# Editing an antibody against the helical face of EIIB

The surface this antibody Fv covers is mostly helical, with charged side chains among small hydrophobic patches and loops along its edge. It belongs to the PTS transporter subunit EIIB from Enorma massiliensis.

Target sequence: MASDYKAMATSIIQGLGGTGNLTNVTHCATRLRVVVKDPAKINQAAVKKVNGVLGLEVAGNQVQVIVGQVIEDLYLAVEKQVGSLAGKAGGEGSLTRQT

Starting Fv: VH: EVQLQQSGPELVQPGASVKISCKTSGYTYTDYGFHWVKQSHGKSLEWIGGIYLGDGDTSYKQSFKDKATLTVDKSSSTAYMELNSLTSEDSAVYYCATDGLDYWGQGTLVTVSA VL: DILLTQSPAILSVSPGERVSFSCRASQSIRNKLHWFQQRINGSPRLLIEYASRLLSGIPSRFSGSGSGTDFTLTINSVESEDIADYYCQQLYNGIYTFGSGTKLEIK

Modelled complex:
């Protein structure tokens, strides 16, 4: 029950090419929704192997990481790792990297 | 284990510039951010700015944008901060930290002697 | 910009006592408040993220609470190794802000 969400977020972000490859992060009820800068940096196999990831959908530069009930805890961990360089946190549940 | 190793202390004259470094080891990311934080003696912590390793994209606190210049060397996972036109008000310990301020370097003391 | 106001500036307590540190934000930051410890001659150390999430390796005598604008860090039974400065910190619109800090002294 300890907060392994930091490790989960780190592994997902690395599989998506690192914090610098993320241009938008939001979530819905069960999914982390990510827009990446360079889809060639996505390692789908690595993301799917992360403990707690139930599925992965990739369409071009748009990514959905399916995690179910843990989405809120995961999103907070992701937000902390990437939100500092995004220029601003878009309203609750959304981050957008400024260019 | 993630470690950030900063360059050693600097004693410099007013008007000079100084460049301090921060090297990350043990981090599994290939593209992540470095942040710099100032702490004057007996004072609180003050964020200076940050830089992404992969593309060098930067963000600065407004009060530091004419004082500090952040750069990175991607191949060595090393971030740099250059402070220009030093005055006694720049005497401080300067820290680097990773994204989210989770891991911190040991600090670099900069002393600007008249 | 968001101002973080910490009070008091100094807490002086006996070993074993319960102590609480206050941090107030100038506007609501929901639960996005983090706590750091800095021992003399040491680097800042993250203790608690998101108001109440204790980091791995931090003693369980530390806890955090609050949301909105008022936040509290608590040490249930103070030990001598807890002598340090304590800072609250938040991230809003890409800008990190630290509080002014509270020094903990042991009588």
């Amino acid at each position: 029950m300890a907060s392994d969400y930091k490790a989960m977020a780190t592994s997902i972000i690395q599989g998506l090419g690192g914090t610098g490859n993320l241009t938008n992060v939001t979530h819905c009820a069960t999914r982390l929704r990510v827009v990446v800068k360079d889809p060639a940096k996505i390692n789908q196999a690595a993301v799917k192997k992360v403990n707690g990831v139930l599925g992965l959908e990739v369409a071009g530069n748009q990514v959905q990481v399916i995690v179910g009930q843990v989405i809120e805890d995961l999103y907070l961990a992701v937000e902390k790792q990437v939100g500092s360089l995004a220029g601003k946190a878009g309203g609750e549940g959304s981050l957008t990297r400024q260019t | 284990e993630v470690q950030l190793q900063q360059s050693g202390p600097e004693l410099v004259q007013p008007g000079a510039s100084v460049k301090i470094s921060c090297k990350t080891s043990g981090y599994t990311y290939t593209d992540y951010g470095f942040h710099w934080v100032k702490q004057s003696h007996g004072k609180s912590l003050e964020w200076i700015g940050g830089i992404y390793l992969g593309d060098g994209d930067t963000s600065y606190k407004q009060s530091f944008k004419d004082k500090a210049t952040l750069t990175v060397d991607k191949s060595s996972s090393t971030a740099y901060m250059e402070l220009n036109s030093l005055t006694s008000e720049d005497s401080a310990v300067y820290y680097c930290a990773t994204d989210g301020l989770d891991y911190w370097g040991q600090g670099t003391l900069v002393t600007v002697s008249a | 910009d968001i101002l973080l106001t910490q009070s008091p500036a100094i807490l002086s307590v006996s070993p074993g006592e319960r102590v609480s540190f206050s941090c107030r934000a100038s506007q609501s930051i929901r639960n996005k408040l983090h706590w750091f410890q800095q021992r003399i001659n040491g680097s800042p150390r993250l203790l608690i993220e998101y108001a109440s999430r204790l980091l791995s390796g931090i003693p369980s005598r530390f806890s955090g609470s609050g949301s909105g604008t008022d936040f509290t860090l608590t040490i249930n039974s103070v030990e001598s190794e807890d002598i340090a400065d304590y800072y609250c910190q938040q991230l809003y619109n890409g800008i990190y802000t630290f509080g002014s800090g509270t020094k903990l002294e042991i009588k």

The heavy chain (HC) initially reaches the target around Gln14, Thr19 and Leu85, while the light chain (LC) lies along the helix carrying Leu76 and Lys80. Binder residues are marked HC or LC, and unmarked ones are the target's. Numbering runs sequentially along each chain.

All structures and effects here come from comparing computer predictions of the interface, with nothing measured. Each step edits the template, meaning the best design so far.

## The outer loops and the central helix

Q: What happens when LC Tyr92 goes to His and LC Gly94 to Asn?

A: The variant is predicted to bind much worse. In CDR-L3, LC Tyr92 has no lasting contact, and LC Gly94 just brushes Gly83, Ser84, Gly87 and Lys88. The edited Fv cannot be placed reliably. Losing glycine may strain the loop, but this step cannot separate the edits.

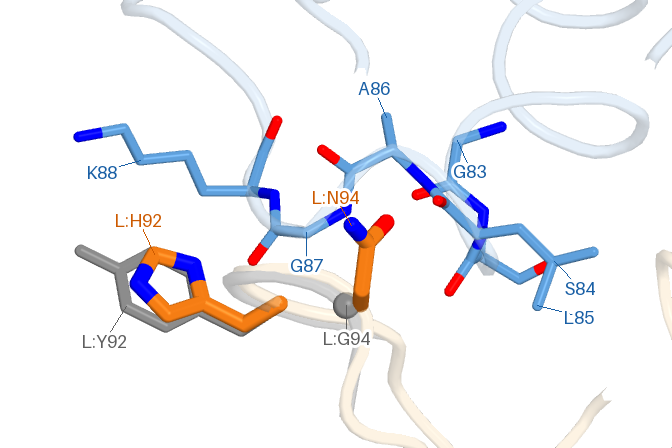
LC Tyr92 to His and LC Gly94 to Asn, overlaid on the template's pose near Gly83 to Lys88, with old side chains gray, new ones orange and target residues blue. The close-ups each come from a single predicted structure, whose polar contacts are dashed; the discussion ignores those that don't recur across predictions.

Q: How does HC Thr30 to Phe fare?

A: Predicted affinity is lower. This CDR-H1 threonine makes no consistent contact, and the phenylalanine variant has no dependable pose, so contacts do not explain the loss.

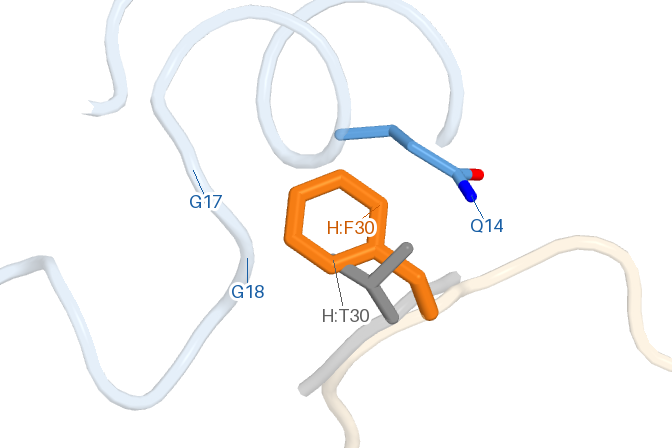
HC Thr30 to Phe near Gln14, Gly17 and Gly18.

Q: What about HC Gly100 to Phe with LC Asn31 to Gln?

A: This pair is predicted to bind better and becomes the template. HC Gly100, in CDR-H3, offers only a backbone hydrogen bond to Lys80. Phenylalanine keeps it and nestles against Lys6, Ala77, Lys80 and Gln81, whose side-chain carbons can cradle a ring. LC position 31, in CDR-L1, only grazes Leu76 before and after.

The pose shifts: HC Asp31 gains a hydrogen bond to the Thr19 backbone, and HC Asp102 loses its salt bridge to Lys80. The ring is the likelier source of the gain, though it is not tested alone.

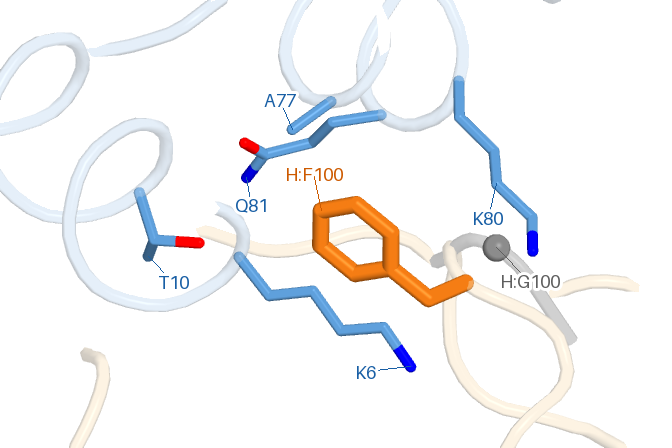
HC Gly100 to Phe among Lys6, Ala77, Lys80 and Gln81, with the old binder overlaid on the new pose.

Q: What does LC Leu91 to His do?

A: It sharply lowers predicted affinity. This CDR-L3 leucine rests on Gly83, and with histidine the binding arrangement becomes uncertain. A glycine leaves the target's backbone exposed to close packing, which may suit an aliphatic side chain better than a rigid, polar ring.

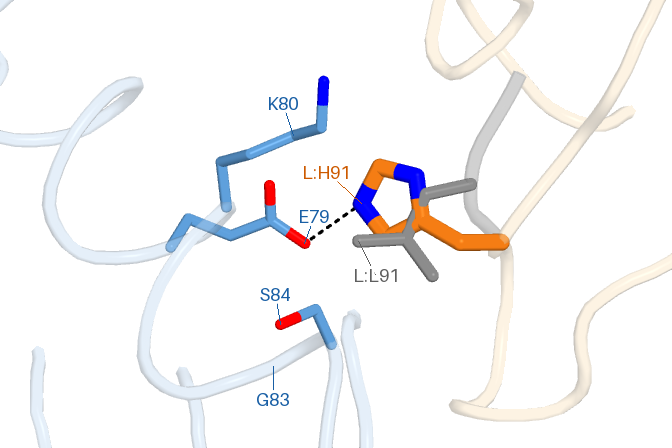
LC Leu91 to His beside Lys80, Gly83 and Ser84.

## Around Leu76 and Lys80

Q: What comes of LC Tyr50 to Phe?

A: Predicted affinity is higher, and the edit is carried forward. The CDR-L2 tyrosine lies against Leu76 and hydrogen-bonds to its backbone. Phenylalanine gives up that bond but contacts both Leu76 and Lys80, and LC Gln31 now settles against Leu76 too. Removing the hydroxyl probably lets the ring sit more comfortably on this nonpolar patch.

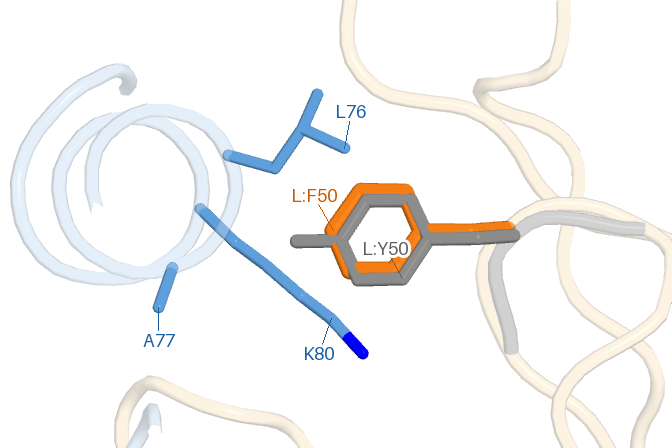
LC Tyr50 to Phe beside Leu76, Ala77 and Lys80.

Q: And LC Phe50 to Met, together with LC Leu55 to Thr?

A: The result is predicted to bind far worse. The ring covering Leu76 and Lys80 is gone, as is a CDR-L2 leucine that skims Lys6, and no trustworthy pose emerges. Methionine is hydrophobic but lacks a flat face, which may matter here, although the threonine could also contribute.

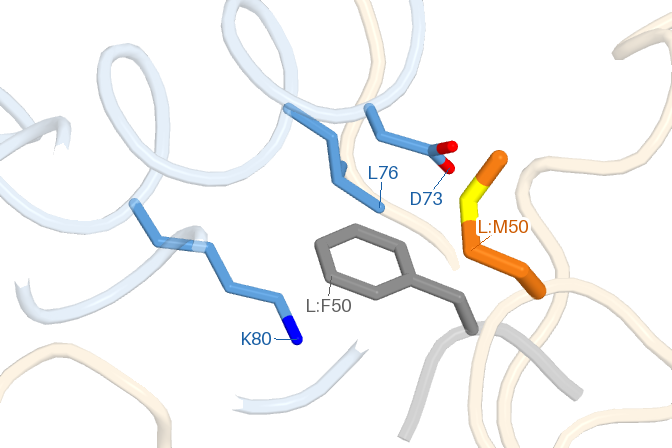
LC Phe50 to Met near Asp73, Leu76 and Lys80.

Q: How do HC Phe100 to Trp, LC Phe50 to Ser and LC Arg53 to Asn perform?

A: Predicted affinity falls steeply. The edits replace both rings flanking Lys80 and remove the CDR-L2 arginine that pairs with Asp73. No clear pose remains. Tryptophan may be too large and serine too small, but three simultaneous changes leave the cause open.

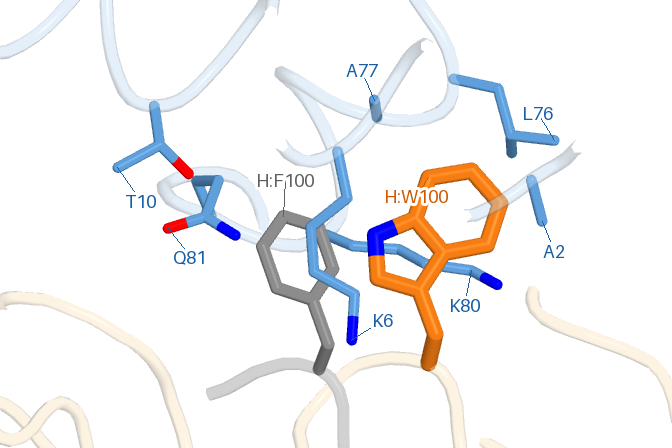
HC Phe100 to Trp amid Lys6, Thr10, Ala77, Lys80 and Gln81.

Q: What follows from HC Asp55 to Ser, LC Lys32 to His and LC Leu54 to Ser?

A: This design is predicted to bind worse. LC Lys32, in CDR-L1, leans on Leu76 and forms salt bridges with Glu79 and Glu92. Histidine manages only a hydrogen bond to Glu79. HC position 55, in CDR-H2, stays marginal, and LC position 54, in CDR-L2, stays out of contact.

HC Asp99 also loses its hydrogen bond to Gln81, and LC Gln31 its packing on Leu76. The lost bridges are a plausible cause, even though the lysine sat near the like-charged Lys88.

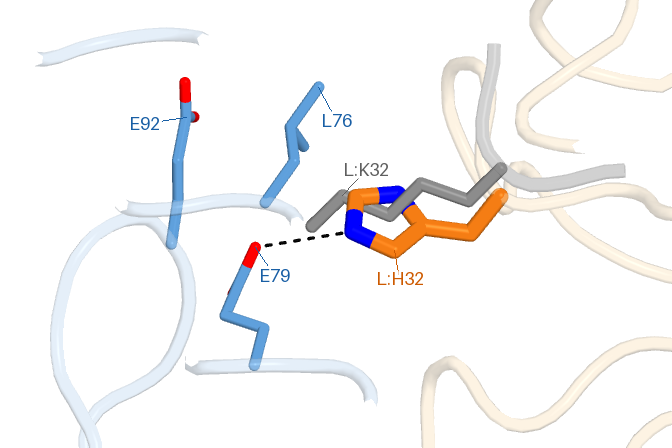
LC Lys32 to His near Leu76, Glu79 and Glu92.

## CDR-H1 and its partners across the interface

Q: What is the effect of HC Tyr29 to Phe plus LC Gly94 to Thr?

A: Predicted affinity is much lower. HC Tyr29, in CDR-H1, rests on Thr10, while LC Gly94 lightly touches Gly83 and Ser84. The variant's placement is unreliable. A branched threonine may not fit where glycine does, though the missing hydroxyl could matter as well.

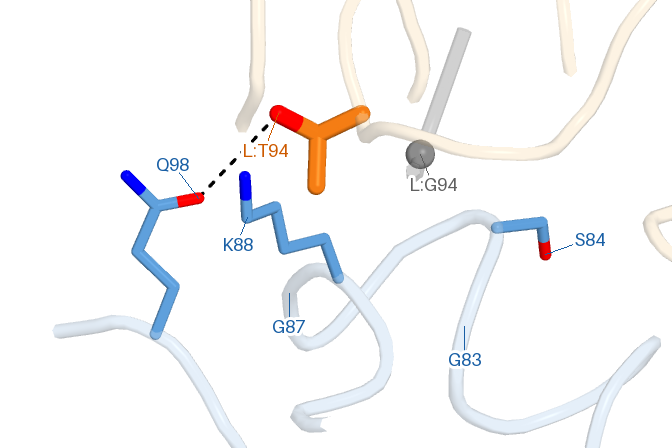
LC Gly94 to Thr near Gly83, Ser84, Gly87 and Lys88.

Q: What if HC Asp31 goes to Thr and LC Phe50 to Asp?

A: The Fv is predicted to bind far worse. In the template, HC Asp31 of CDR-H1 hydrogen-bonds to both the backbone and side chain of Thr19, and LC Phe50 covers Leu76 and Lys80. The variant has no convincing pose. Shedding a carboxylate at a polar site and putting one on a greasy patch could each be costly.

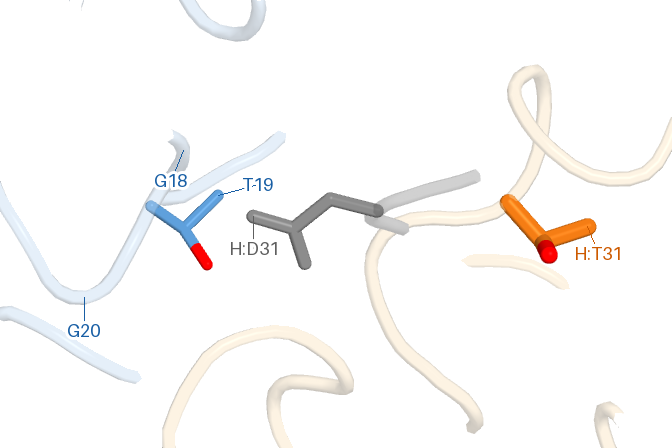
HC Asp31 to Thr, overlaid on the template's pose beside Gly18, Thr19 and Gly20.

Q: Where do HC Tyr29 to Phe and HC Phe100 to Glu lead?

A: They lead to much lower predicted affinity, with no settled pose. Glutamate might seem a natural partner for Lys6 and Lys80, but the ring it replaces packs against them, Ala77 and Gln81. Nonpolar bulk may count for more than charge here. The HC Tyr29 edit over Thr10 again has no separate test.

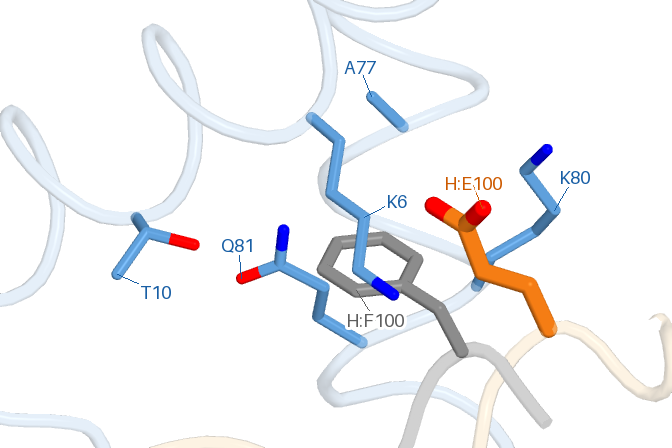
HC Phe100 to Glu among Lys6, Ala77, Lys80 and Gln81.

Q: How about HC Asp102 to Gln, LC Gln31 to Phe and LC Phe50 to Tyr?

A: Together they are predicted to bind considerably worse, and the pose is unresolved. CDR-H3 loses the charge that pairs with Lys6, and two rings may now compete for Leu76. Tyrosine at LC position 50 was already less favorable, but earlier designs docked with it, so it is unlikely to be the whole explanation.

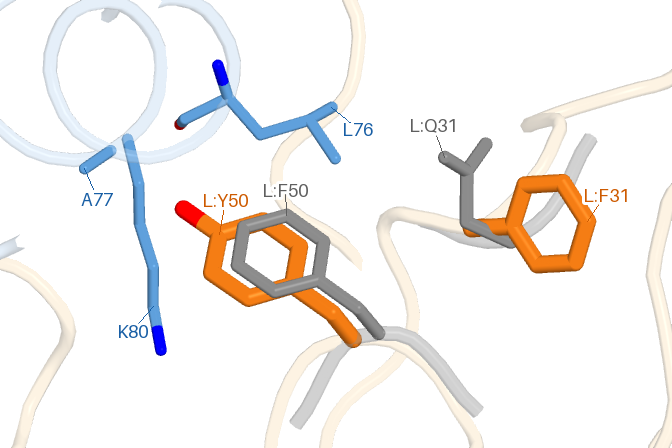
LC Phe50 to Tyr and LC Gln31 to Phe, overlaid on the template's pose near Leu76, Ala77 and Lys80.

## The rim of the interface

Q: What does LC Asn93 to Trp bring?

A: Predicted affinity drops. The CDR-L3 asparagine hardly reaches Lys88, whereas tryptophan spreads over Lys88, Ala89 and Gly91. Meanwhile, HC Tyr52 loses its hydrogen bond to the Gln81 backbone. Extra contact with a probably flexible loop may not repay a disturbance on the helix.

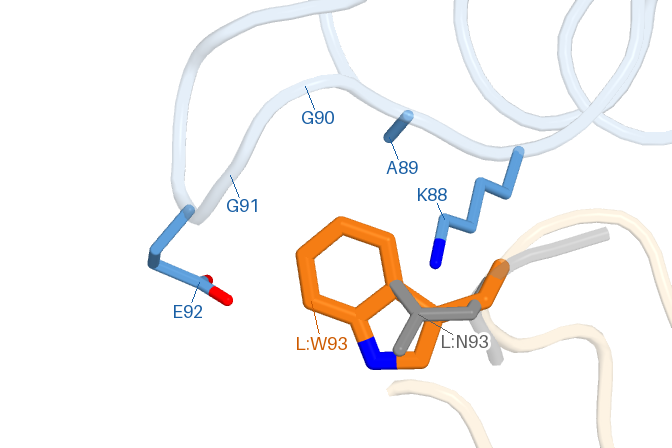
LC Asn93 to Trp beside Lys88, Ala89 and Gly91.

Q: What results from HC Ser59 to His, LC Glu49 to Asp and LC Ser56 to Tyr?

A: Predicted affinity is about unchanged, so the template stays. The Fv docks differently, however. In CDR-H2, HC Ser59's contacts with the Ser84 backbone and Leu85 give way to a glancing touch on Cys28. The framework acid at LC position 49 swaps Lys6 and Lys80 for Lys88, and the new CDR-L2 tyrosine meets Gly91 and Glu92, where serine had no steady partner. This says little about how the edits suit the earlier pose.

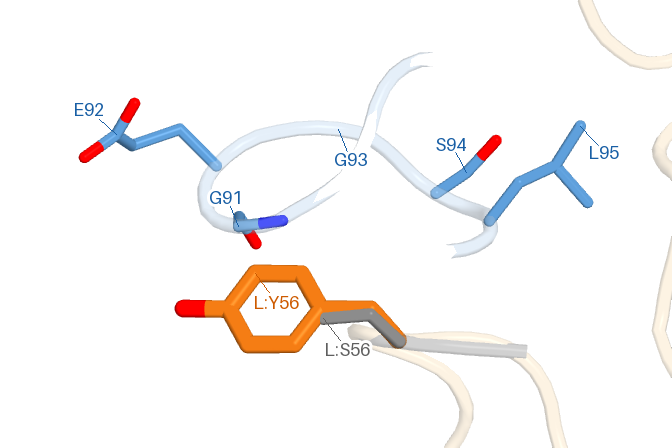
LC Ser56 to Tyr near Gly91 and Glu92, with the old binder overlaid on the new pose.

Q: How do HC Asp31 to Gln and HC Tyr52 to Lys compare?

A: They are predicted to bind worse than the template. Glutamine drops both hydrogen bonds to Thr19. In CDR-H2, lysine retains tyrosine's bond to the Gln81 backbone but not its packing against Thr19 and Leu85.

LC Gly94 gains a backbone bond to Gly83, while HC Tyr29 and LC Gln31 lose their packing. Both edits loosen the hold on Thr19, which probably contributes.

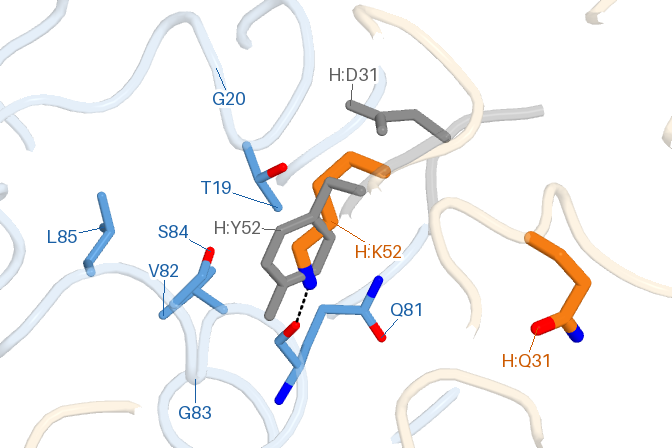
HC Tyr52 to Lys and HC Asp31 to Gln around Thr19, Gln81 and Leu85.

Q: What does LC Gly94 to Asn do alone?

A: It makes predicted affinity far lower. Glycine's light touch on Gly83 and Ser84 disappears, and asparagine finds no regular partner. The pose shifts, breaking the links from HC Asp31 to the Thr19 backbone, HC Asp99 to Gln81 and LC Lys32 to Glu92. Every variant replacing this glycine fares poorly, suggesting that the loop needs its small size or backbone freedom.

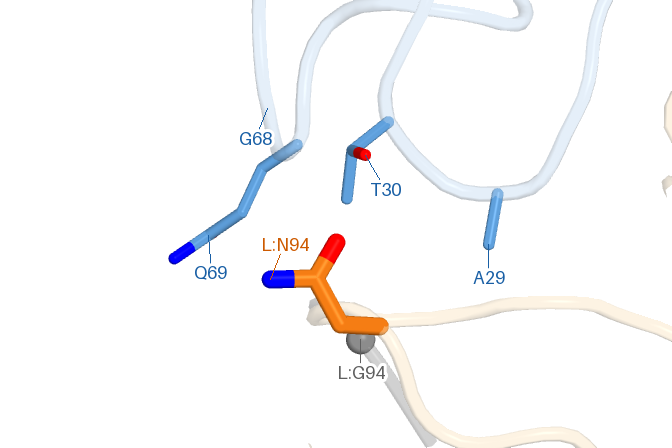
LC Gly94 to Asn near Ala29, Thr30, Gly68 and Gln69, with the old binder overlaid on the new pose.

Q: What about HC Thr30 to Leu, HC Asp31 to Ser and HC Asp102 to Thr?

A: The trio is predicted to bind worse. In the template, these residues bond to Gln14, Thr19 and Lys6, respectively. The variant adopts another pose, where leucine grazes Ser11, serine has no stable contact and threonine bonds to Asn51. Removing three polar anchors may be what lets the Fv move.

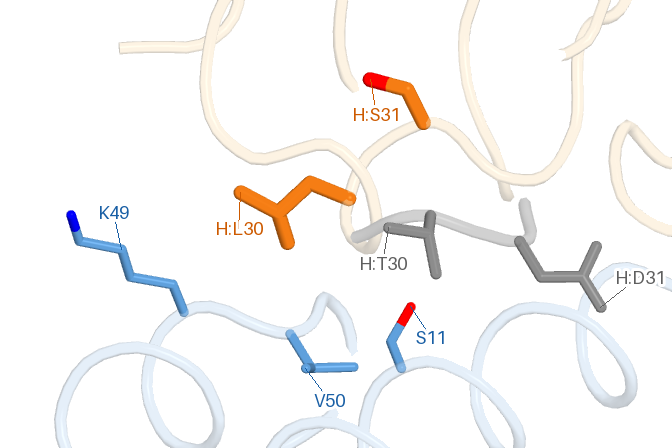
HC Asp31 to Ser and HC Thr30 to Leu near Ser11, Lys49 and Val50, with the old binder overlaid on the new pose.

Q: What happens with HC Asp55 to Glu, LC Arg53 to Lys and LC Ser56 to Leu?

A: This combination is predicted to bind much better and becomes the template. Where aspartate only skims Gly20, the longer glutamate packs against it and reaches Lys41 for a salt bridge. LC Lys53 gives up arginine's bridge to Asp73, barely meeting it, and LC position 56 still lacks a steady contact.

HC Asp31 adds packing on Thr19, and HC Tyr52 adds a hydrogen bond to Ser84. Glutamate's reach is an appealing explanation, but no variant isolates it.

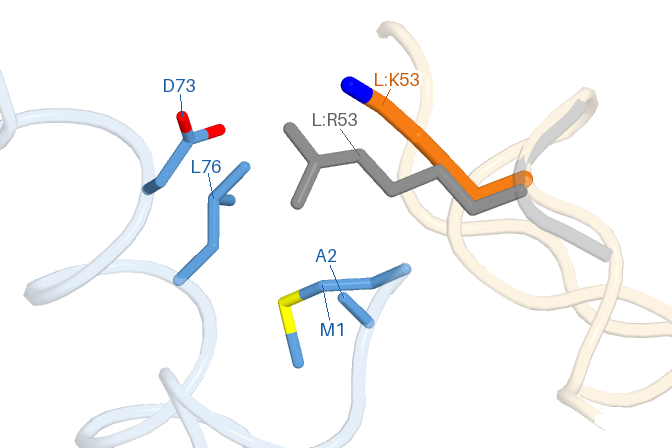
LC Arg53 to Lys near Asp73 and Leu76.

## What the target wants

The best design overall carries HC Asp55 to Glu, HC Gly100 to Phe, LC Asn31 to Gln, LC Tyr50 to Phe, LC Arg53 to Lys and LC Ser56 to Leu. Its predicted affinity is far higher than the starting Fv's, and its interface is modelled with confidence.

Final Fv: VH: EVQLQQSGPELVQPGASVKISCKTSGYTYTDYGFHWVKQSHGKSLEWIGGIYLGEGDTSYKQSFKDKATLTVDKSSSTAYMELNSLTSEDSAVYYCATDFLDYWGQGTLVTVSA VL: DILLTQSPAILSVSPGERVSFSCRASQSIRQKLHWFQQRINGSPRLLIEFASKLLLGIPSRFSGSGSGTDFTLTINSVESEDIADYYCQQLYNGIYTFGSGTKLEIK

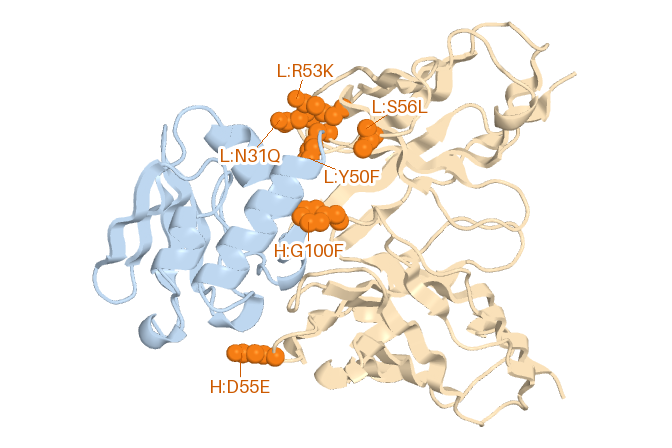
The whole final complex, with the target pale blue, the binder pale orange and side chains that differ from the start as orange spheres.

The predictions favor phenylalanines on either side of Lys80, with HC Phe100 against Lys6, Ala77 and Gln81, and LC Phe50 against Leu76. Around them, they favor polar partners with the right reach: HC Asp31 for Thr19, HC Glu55 for Lys41, HC Asp102 for Lys6, and LC Lys32 for Glu79 and Glu92. HC Tyr52 supplies both packing and hydrogen bonds between Thr19 and the stretch from Gln81 to Leu85. Most of these preferences come from combined edits, so their individual weights are uncertain.

The single edits give the clearest guidance. The predictions favor keeping leucine at LC position 91 and glycine at LC position 94, and leaving the hydroxyl off the ring at LC position 50. They disfavor large rings at HC position 30 and LC position 93, even when, as at the latter, the ring adds contact with the target.